# Substitutions in a minibinder against an Anaeromyxobacter protein

The target was a spore coat protein U domain-containing protein from Anaeromyxobacter.

Target sequence: MHFMPRALSLVVRLAFRRLSLAPKRERRVRALAGAFAVGLALAAAAEERVYVLRTQEDGSVVPDCPADDTVKLGALVFAPRTRSRDGLAMEEDVAPPIGTAVGCGRLLTQTPFDTQVRNPFALKLELESGIITARGDCTVTSVSFPVPDLPDPLLLLGCTLAVDKDPSAGILNGSATSTSVFTPTALPGYRTGSFWTLLLYVDDLFAGR

Starting binder: MTEKQKKDAEKLAKLLRAIMKRVVKSPSKGRFSPEVMLNILTEAFKRKYPDLPKSVVRKIVKEIMDEFLG

This is the structural model for those sequences.
């Protein structure tokens, strides 16, 4: 864009005629203003971060929920499963957890298919990178029984949560959404838990962290 | 109740006891309050045994849950 620098240079030269004793200062001020404006635009931009997490309840995480809450989740958090070499997802090797999750809520649904009932839920993730909290609602989407090859009922539940703003961590907003499958039976390759998609918008001043 | 309903109620009780044995050993046994669990299991068993009245299903589920969770 060669046209704009010439127009700016011409305006500077005209201003120099009237302010002949400060030409270097005026060019420095305009250059600093331009660099400052670009820097402010970059600082105002937010970085989008997407995480896919899974939770497993093993009894080691005790949720500290209000006494009136009827849903209390205490879980280890793991990275998502890696893709197999033949293009099929495979269970990850035994990897250490990357954090913990505590969820607290009230399940007000009287029937499993009452999608008109919004069940309040709050989530706290404690990860090495920091603490993330979110709140919103969950819906029981299915209770299935009998289920082929499963001796127990199968419960499906979905959550949509808004991530809480946290200026000290540079978290502007975001969402946490889940699909959960629950059954008392521990089937091979199938574990009680949830998959969460976490979307964060992080202030660019924190983007390298 | 009919004879089929009595047999279904006996099957429900047997199956629910087996389920509850697995529930109490699960790491997630405390996830749902007893009232929430009662509602979920009542609906599940009503679907499995549709000929049983829901009030009968709920009563049996509550009695057996209390046996394991008391």
């Amino acid at each position: 864009m060669h046209f704009m620098p010439r127009a700016l240079s011409l305006v500077v030269r005209l201003a120099f005629r009237r302010l002949s004793l400060a030409p270097k200062r005026e060019r420095r001020v305009r250059a600093l203003a331009g660099a400052f404006a670009v820097g402010l635009a970059l600082a105002a931009a937010a970085e989008e971060r997407v995480y896919v997490l899974r939770t497993q309840e093993d009894g080691s995480v005790v949720p500290d929920c209000p006494a009136d809450d009827t849903v209390k989740l205490g879980a280890l958090v793991f990275a998502p499963r890696t893709r197999s070499r033949d293009g099929l997802a495979m269970e990850e090797d035994v990897a250490p957890p990357i954090g913990t999750a505590v969820g607290c809520g009230r399940l007000l649904t009287q029937t499993p298919f009452d999608t008109q009932v919004r069940n309040p839920f709050a989530l706290k993730l404690e990860l090495e990178s920091g603490i993330i909290t979110a709140r919103g609602d969950c819906t029981v989407t299915s209770v299935s029984f009998p289920v082929p090859d499963l001796p127990d009922p199968l419960l499906l539940l979905g959550c949509t949560l808004a991530v809480d703003k946290d200026p000290s961590a540079g978290i502007l907003n975001g969402s946490a959404t889940s699909t959960s499958v629950f059954t008392p039976t521990a089937l091979p390759g199938y574990r009680t838990g949830s998959f969460w998609t976490l979307l964060l918008y992080v202030d660019d001043l924190f983007a390298g962290r | 109740m009919t004879e089929k309903q009595k047999k279904d109620a006996e099957k429900l009780a047997k199956l629910l006891r087996a389920i509850m044995k697995r529930v109490v050993k699960s790491p997630s046994k405390g996830r749902f309050s007893p009232e929430v669990m009662l509602n979920i299991l009542t609906e599940a068993f009503k679907r499995k045994y549709p000929d049983l009245p829901k009030s009968v299903v709920r009563k049996i589920v509550k009695e057996i849950m209390d046996e394991f969770l008391g």

All structures and binding outcomes described here were computed rather than measured.

## The binder loop and its flanking helices

Step 1 changed the binder's S to N at position 33 and E to K at position 43. Loop residue S33 had shared a backbone hydrogen bond with target T70, while E43, in helix 2, touched target P112. The variant was predicted to perform far worse than the starting design, which remained the running best. No reliable pose emerged to implicate either substitution.

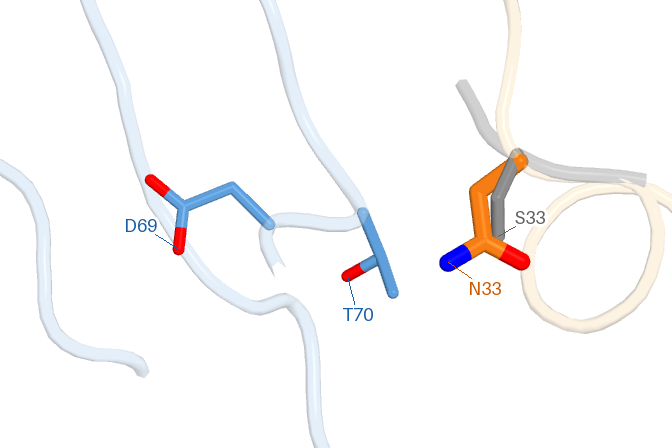
S to N at position 33 near target D69 and T70, overlaid on the earlier pose (old side chain gray, new orange, target blue). Throughout, dashed lines are the polar contacts of just the one model drawn; the text follows the consensus of the predictions, so the two can differ.

Step 2 changed R to W at position 31. This loop arginine had formed a salt bridge with target E57, a backbone hydrogen bond with K72 and a contact with F182. Carrying tryptophan, the modelled complex appeared far less stable than the running best. Its geometry was uncertain, but the bulky ring may have fitted poorly.

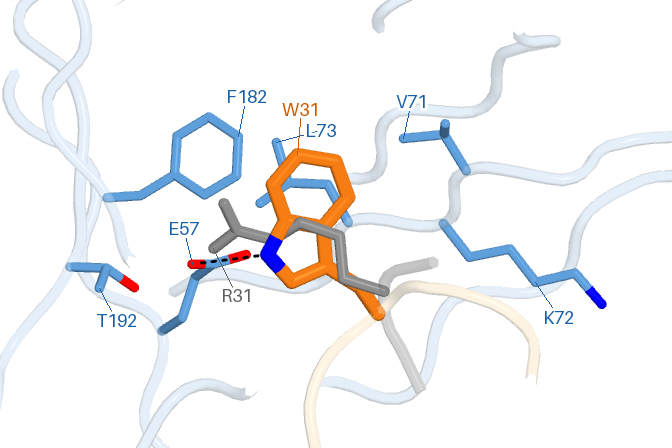
R to W at position 31, with target E57, K72 and F182.

Step 3 combined R to S at position 31 with A to S at position 44, where the helix 2 alanine had touched target F145 and P153. Of the two designs, the better predicted binder was by far the running best. The variant could not be placed confidently, possibly because serine lacked the reach of binder R31.

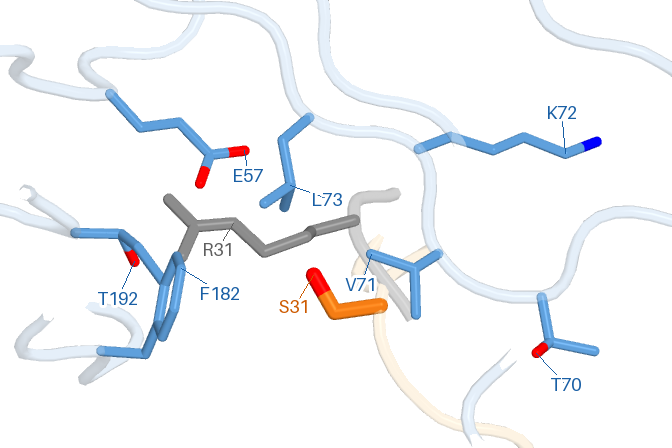
R to S at position 31, with target E57, L73 and F182.

Step 4 changed R to N at position 22 and S to Q at position 33. Binder R22, in helix 1, had formed a salt bridge with target D152, and S33 had lain against target T70. In the prediction, the variant looked like a much worse binder than the running best. Binder Q33 added hydrogen bonds to the backbone of target A67 and D69, whereas N22 touched only target P188. Losing the salt bridge may have outweighed the additions.

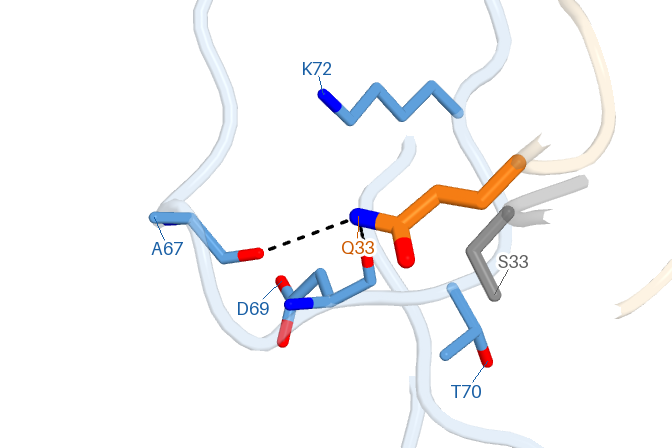
S to Q at position 33, with target A67, D69 and T70.

Step 5 changed E to S at position 43, which lay against target P112. With serine in place, the binder was predicted to roughly match the running best and was not kept. The P112 contact persisted, and binder R47 gained a hydrogen bond to the backbone of target V143. The glutamate's charge seemed dispensable.

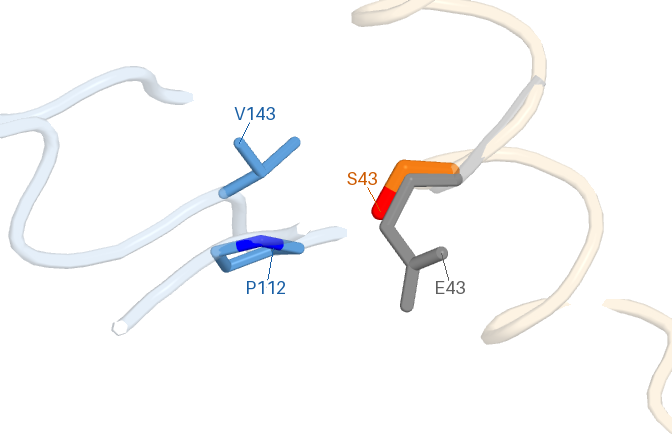
E to S at position 43, with target P112 and V143.

Step 6 changed R to L at position 31, replacing the salt-bridge partner of target E57. The substitution was computed to enhance affinity, and the variant became the running best. Leucine gave up the salt bridge, retained the contacts with target K72 and F182, and also reached L73. A medium-sized nonpolar side chain probably suited these leucine and phenylalanine neighbors better than a charged one.

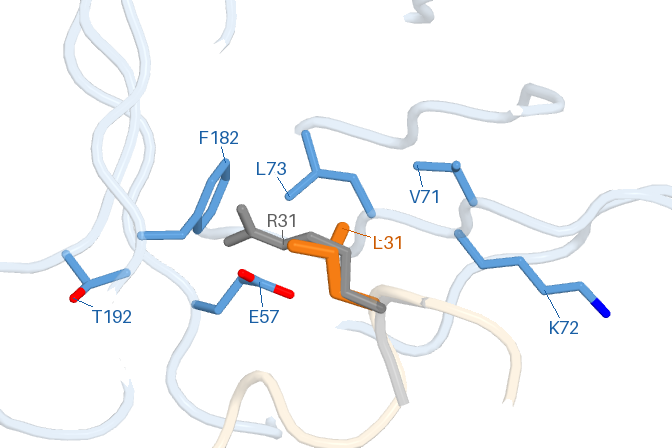
R to L at position 31, with target E57, L73 and F182.

## Helix 2 and the loop contacts around target E57

Step 7 changed K to G at position 25 and A to S at position 44. Binder K25, in helix 1, had made no persistent target contact, while A44 had touched target F145 and P153 in the starting design. Against the target, the variant was predicted to perform far better than the running best, and both substitutions were carried forward alongside L31.

Binder G25 also lacked a lasting contact, and S44 lay against target F145 and P151. In helix 1, L15 gained contact with target P151, I19 touched target T185, and R22 hydrogen-bonded to that threonine's backbone. The helices may have settled more favorably, although neither substitution could be credited alone.

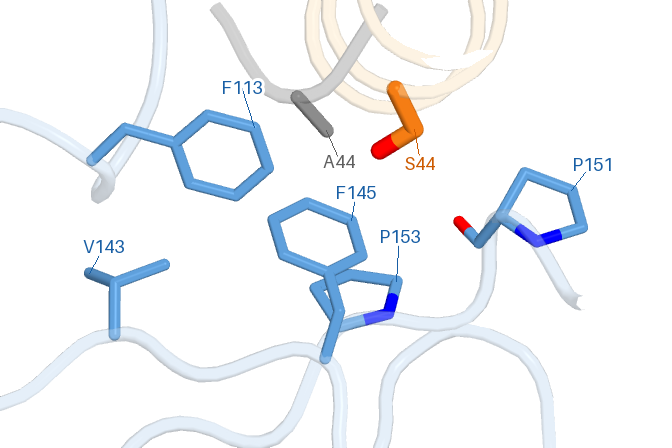
A to S at position 44, with target F145, P151 and P153.

Step 8 changed L to W at position 31 and S to I at position 44. The leucine had rested on target L73 and F182, and the serine on target F145 and P151. Carrying both substitutions, the modelled complex appeared much less stable than the running best. Binder W31 added a hydrogen bond to target E57, and I44 touched target F113, P151 and P153, but binder K48 lost its hydrogen bond to the backbone of target D149. Extra bulk at either site may have disturbed the fit.

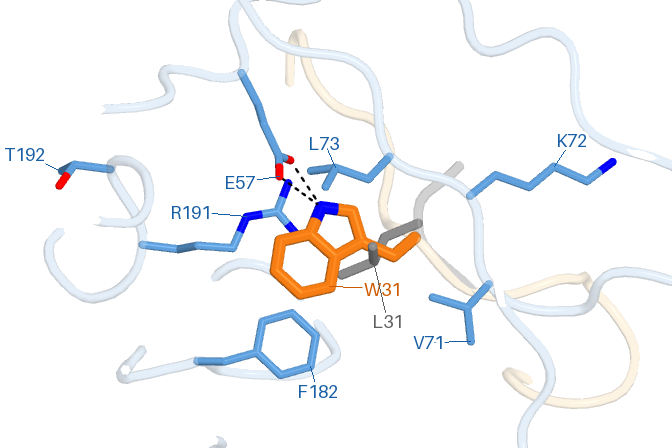
L to W at position 31, with target E57, L73 and F182.

Step 9 changed S to N at position 28, a loop residue hydrogen-bonded to target E57. Between the variant and the running best, the prediction strongly favored the running best. Asparagine still touched E57 but made no hydrogen bond, suggesting that the short hydroxyl side chain had the more suitable geometry.

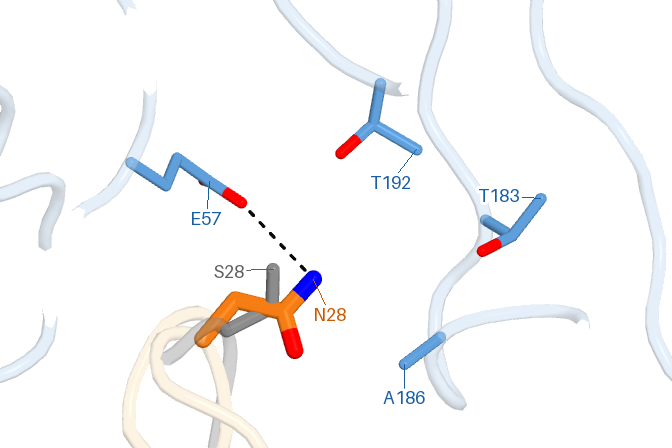
S to N at position 28, with target E57 and T183.

## The surfaces around target P112 and D152

Step 10 changed V to F at position 36 and N to Y at position 39, both in helix 2. The valine had touched target T70 and L107, and the asparagine had hydrogen-bonded to the backbone of target Q110. As modelled, the variant looked like a far worse binder than the running best. Binder F36 retained target L107, and Y39 bonded to the backbone of target T109 and T111. However, binder L31 lost its backbone bond to target K72, and F32 lost target V71 and P112. The larger rings may have displaced the loop.

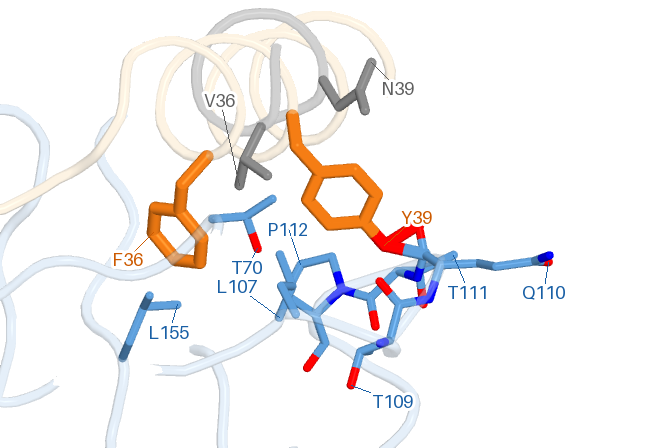
V to F at position 36 and N to Y at position 39, with target L107, Q110 and P112.

Step 11 changed R to K at position 22 and L to M at position 31. The arginine had engaged target D152, P188 and the backbone of T185 and A186, while the leucine touched target L73 and F182. With both substitutions in place, the binder was expected to roughly match the running best, and neither was kept. Lysine preserved the salt bridge without the backbone bonds, and methionine touched target L73 and P184. Conserving charge at one site and nonpolar character at the other apparently sufficed.

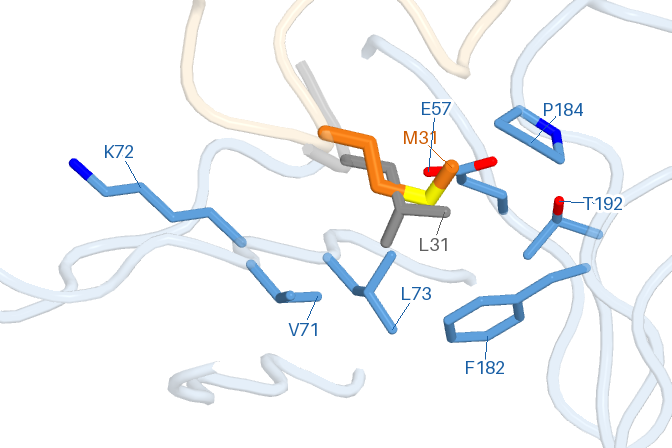
L to M at position 31, with target L73, F182 and P184.

Step 12 changed N to E at position 39, the hydrogen-bond partner of target Q110. This substitution was computed to reduce affinity sharply. Glutamate touched target P112 instead, while binder S28 lost its bond to target E57 and binder F32 lost its P112 contact. Unlike an amide, a carboxylate cannot donate a hydrogen bond, which may have unsettled the fit.

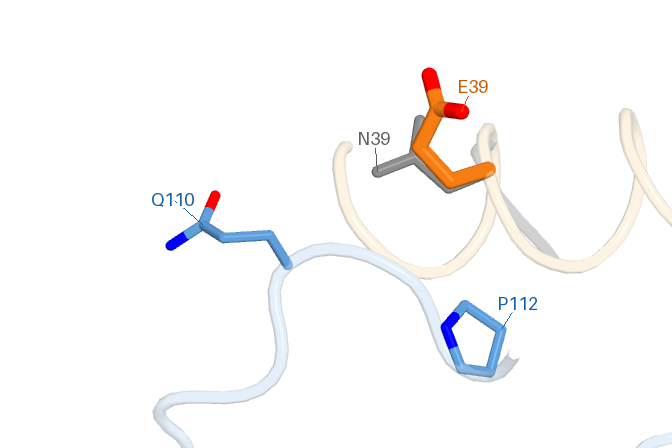
N to E at position 39 near target Q110 and P112, with the old binder overlaid on the new pose.

Step 13 changed K to R at position 7, a helix 1 site without persistent target contacts, and S to A at position 44, beside target F145 and P151. The variant was predicted to perform far worse than the running best and had no dependable pose. This hinted that serine mattered in this background, although the other substitution could have contributed.

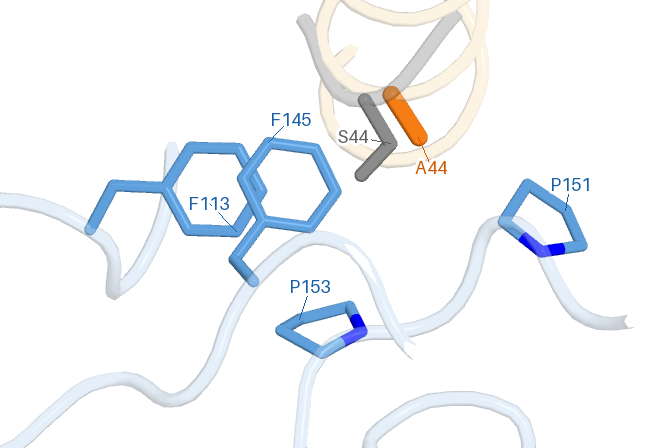
S to A at position 44, with target F145, P151 and P153.

Step 14 changed F to Y at position 32, whose ring had sat among target V71, L107, P112, F182 and P184. Carrying tyrosine, the computed complex appeared far less stable than the running best. No trustworthy arrangement was found, perhaps because the added hydroxyl was costly to bury in this nonpolar pocket.

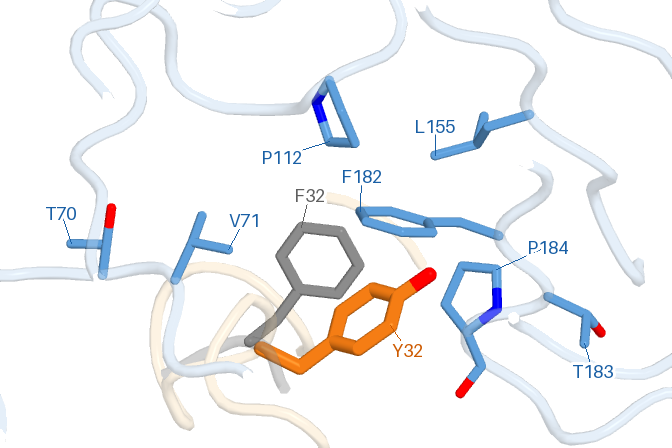
F to Y at position 32, overlaid on the earlier pose, with target V71, P112, F182 and P184.

Step 15 changed R to Y at position 22 and S to A at position 33, the partners of target D152 and T70, respectively. Of the two designs, the better predicted binder was the running best. Alanine preserved the T70 contacts, and binder L15 gained target L150, but tyrosine retained only target P188. The lost salt bridge and hydrogen bonds were the likelier cause.

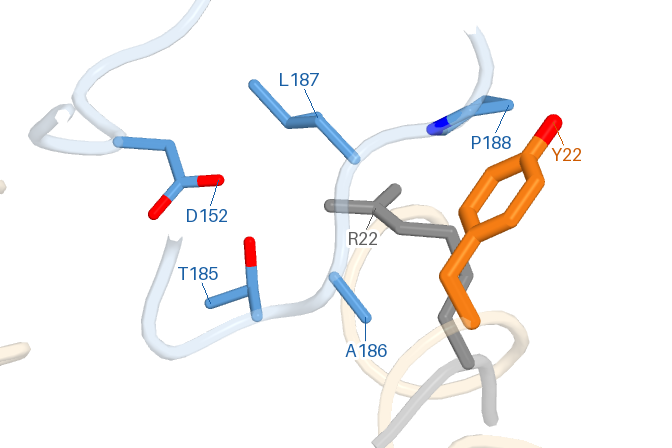
R to Y at position 22, with target D152, T185, A186 and P188.

Step 16 changed I to K at position 40, a helix 2 residue nestled against target P112, F113 and P184. In the prediction, the variant looked like a much worse binder than the running best. Its placement was unresolved, plausibly because a charge was poorly accommodated on this hydrophobic surface.

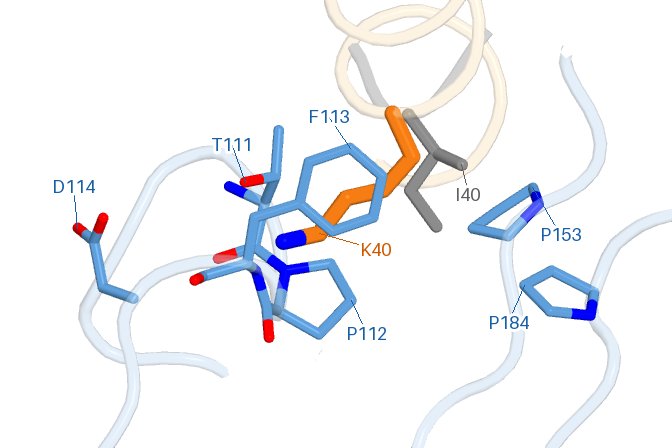
I to K at position 40, overlaid on the earlier pose, with target P112, F113 and P184.

## The interface as a whole

The best design came from step 7 and was predicted to bind far better than the start. It carried K to G at position 25, R to L at position 31 and A to S at position 44.

Final binder: MTEKQKKDAEKLAKLLRAIMKRVVGSPSKGLFSPEVMLNILTESFKRKYPDLPKSVVRKIVKEIMDEFLG

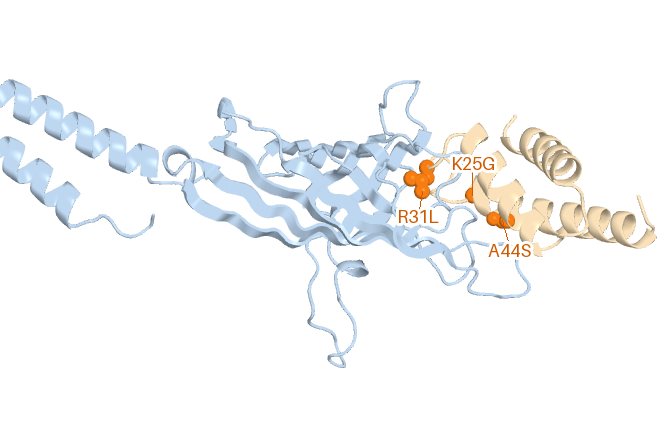
The final complex, with the target pale blue, the binder pale orange and the substituted side chains as orange spheres.

The predictions favored a nonpolar center built from binder F32, I40 and a medium-sized hydrophobic residue at position 31, with the loop backbone hydrogen-bonded to target T70 and K72. Around it, they favored a positive charge at position 22 for target D152, serine at 28 for target E57, and asparagine at 39 for target Q110. Binder G25 and S44 were favored as a pair, and position 43 tolerated serine.

They disfavored tryptophan at 31, a ring hydroxyl at 32, asparagine at 28, glutamate at 39 and lysine at 40. Larger residues at 36, 39 and 44 also fared poorly within paired substitutions. New contacts did not ensure better predicted binding when established ones were lost.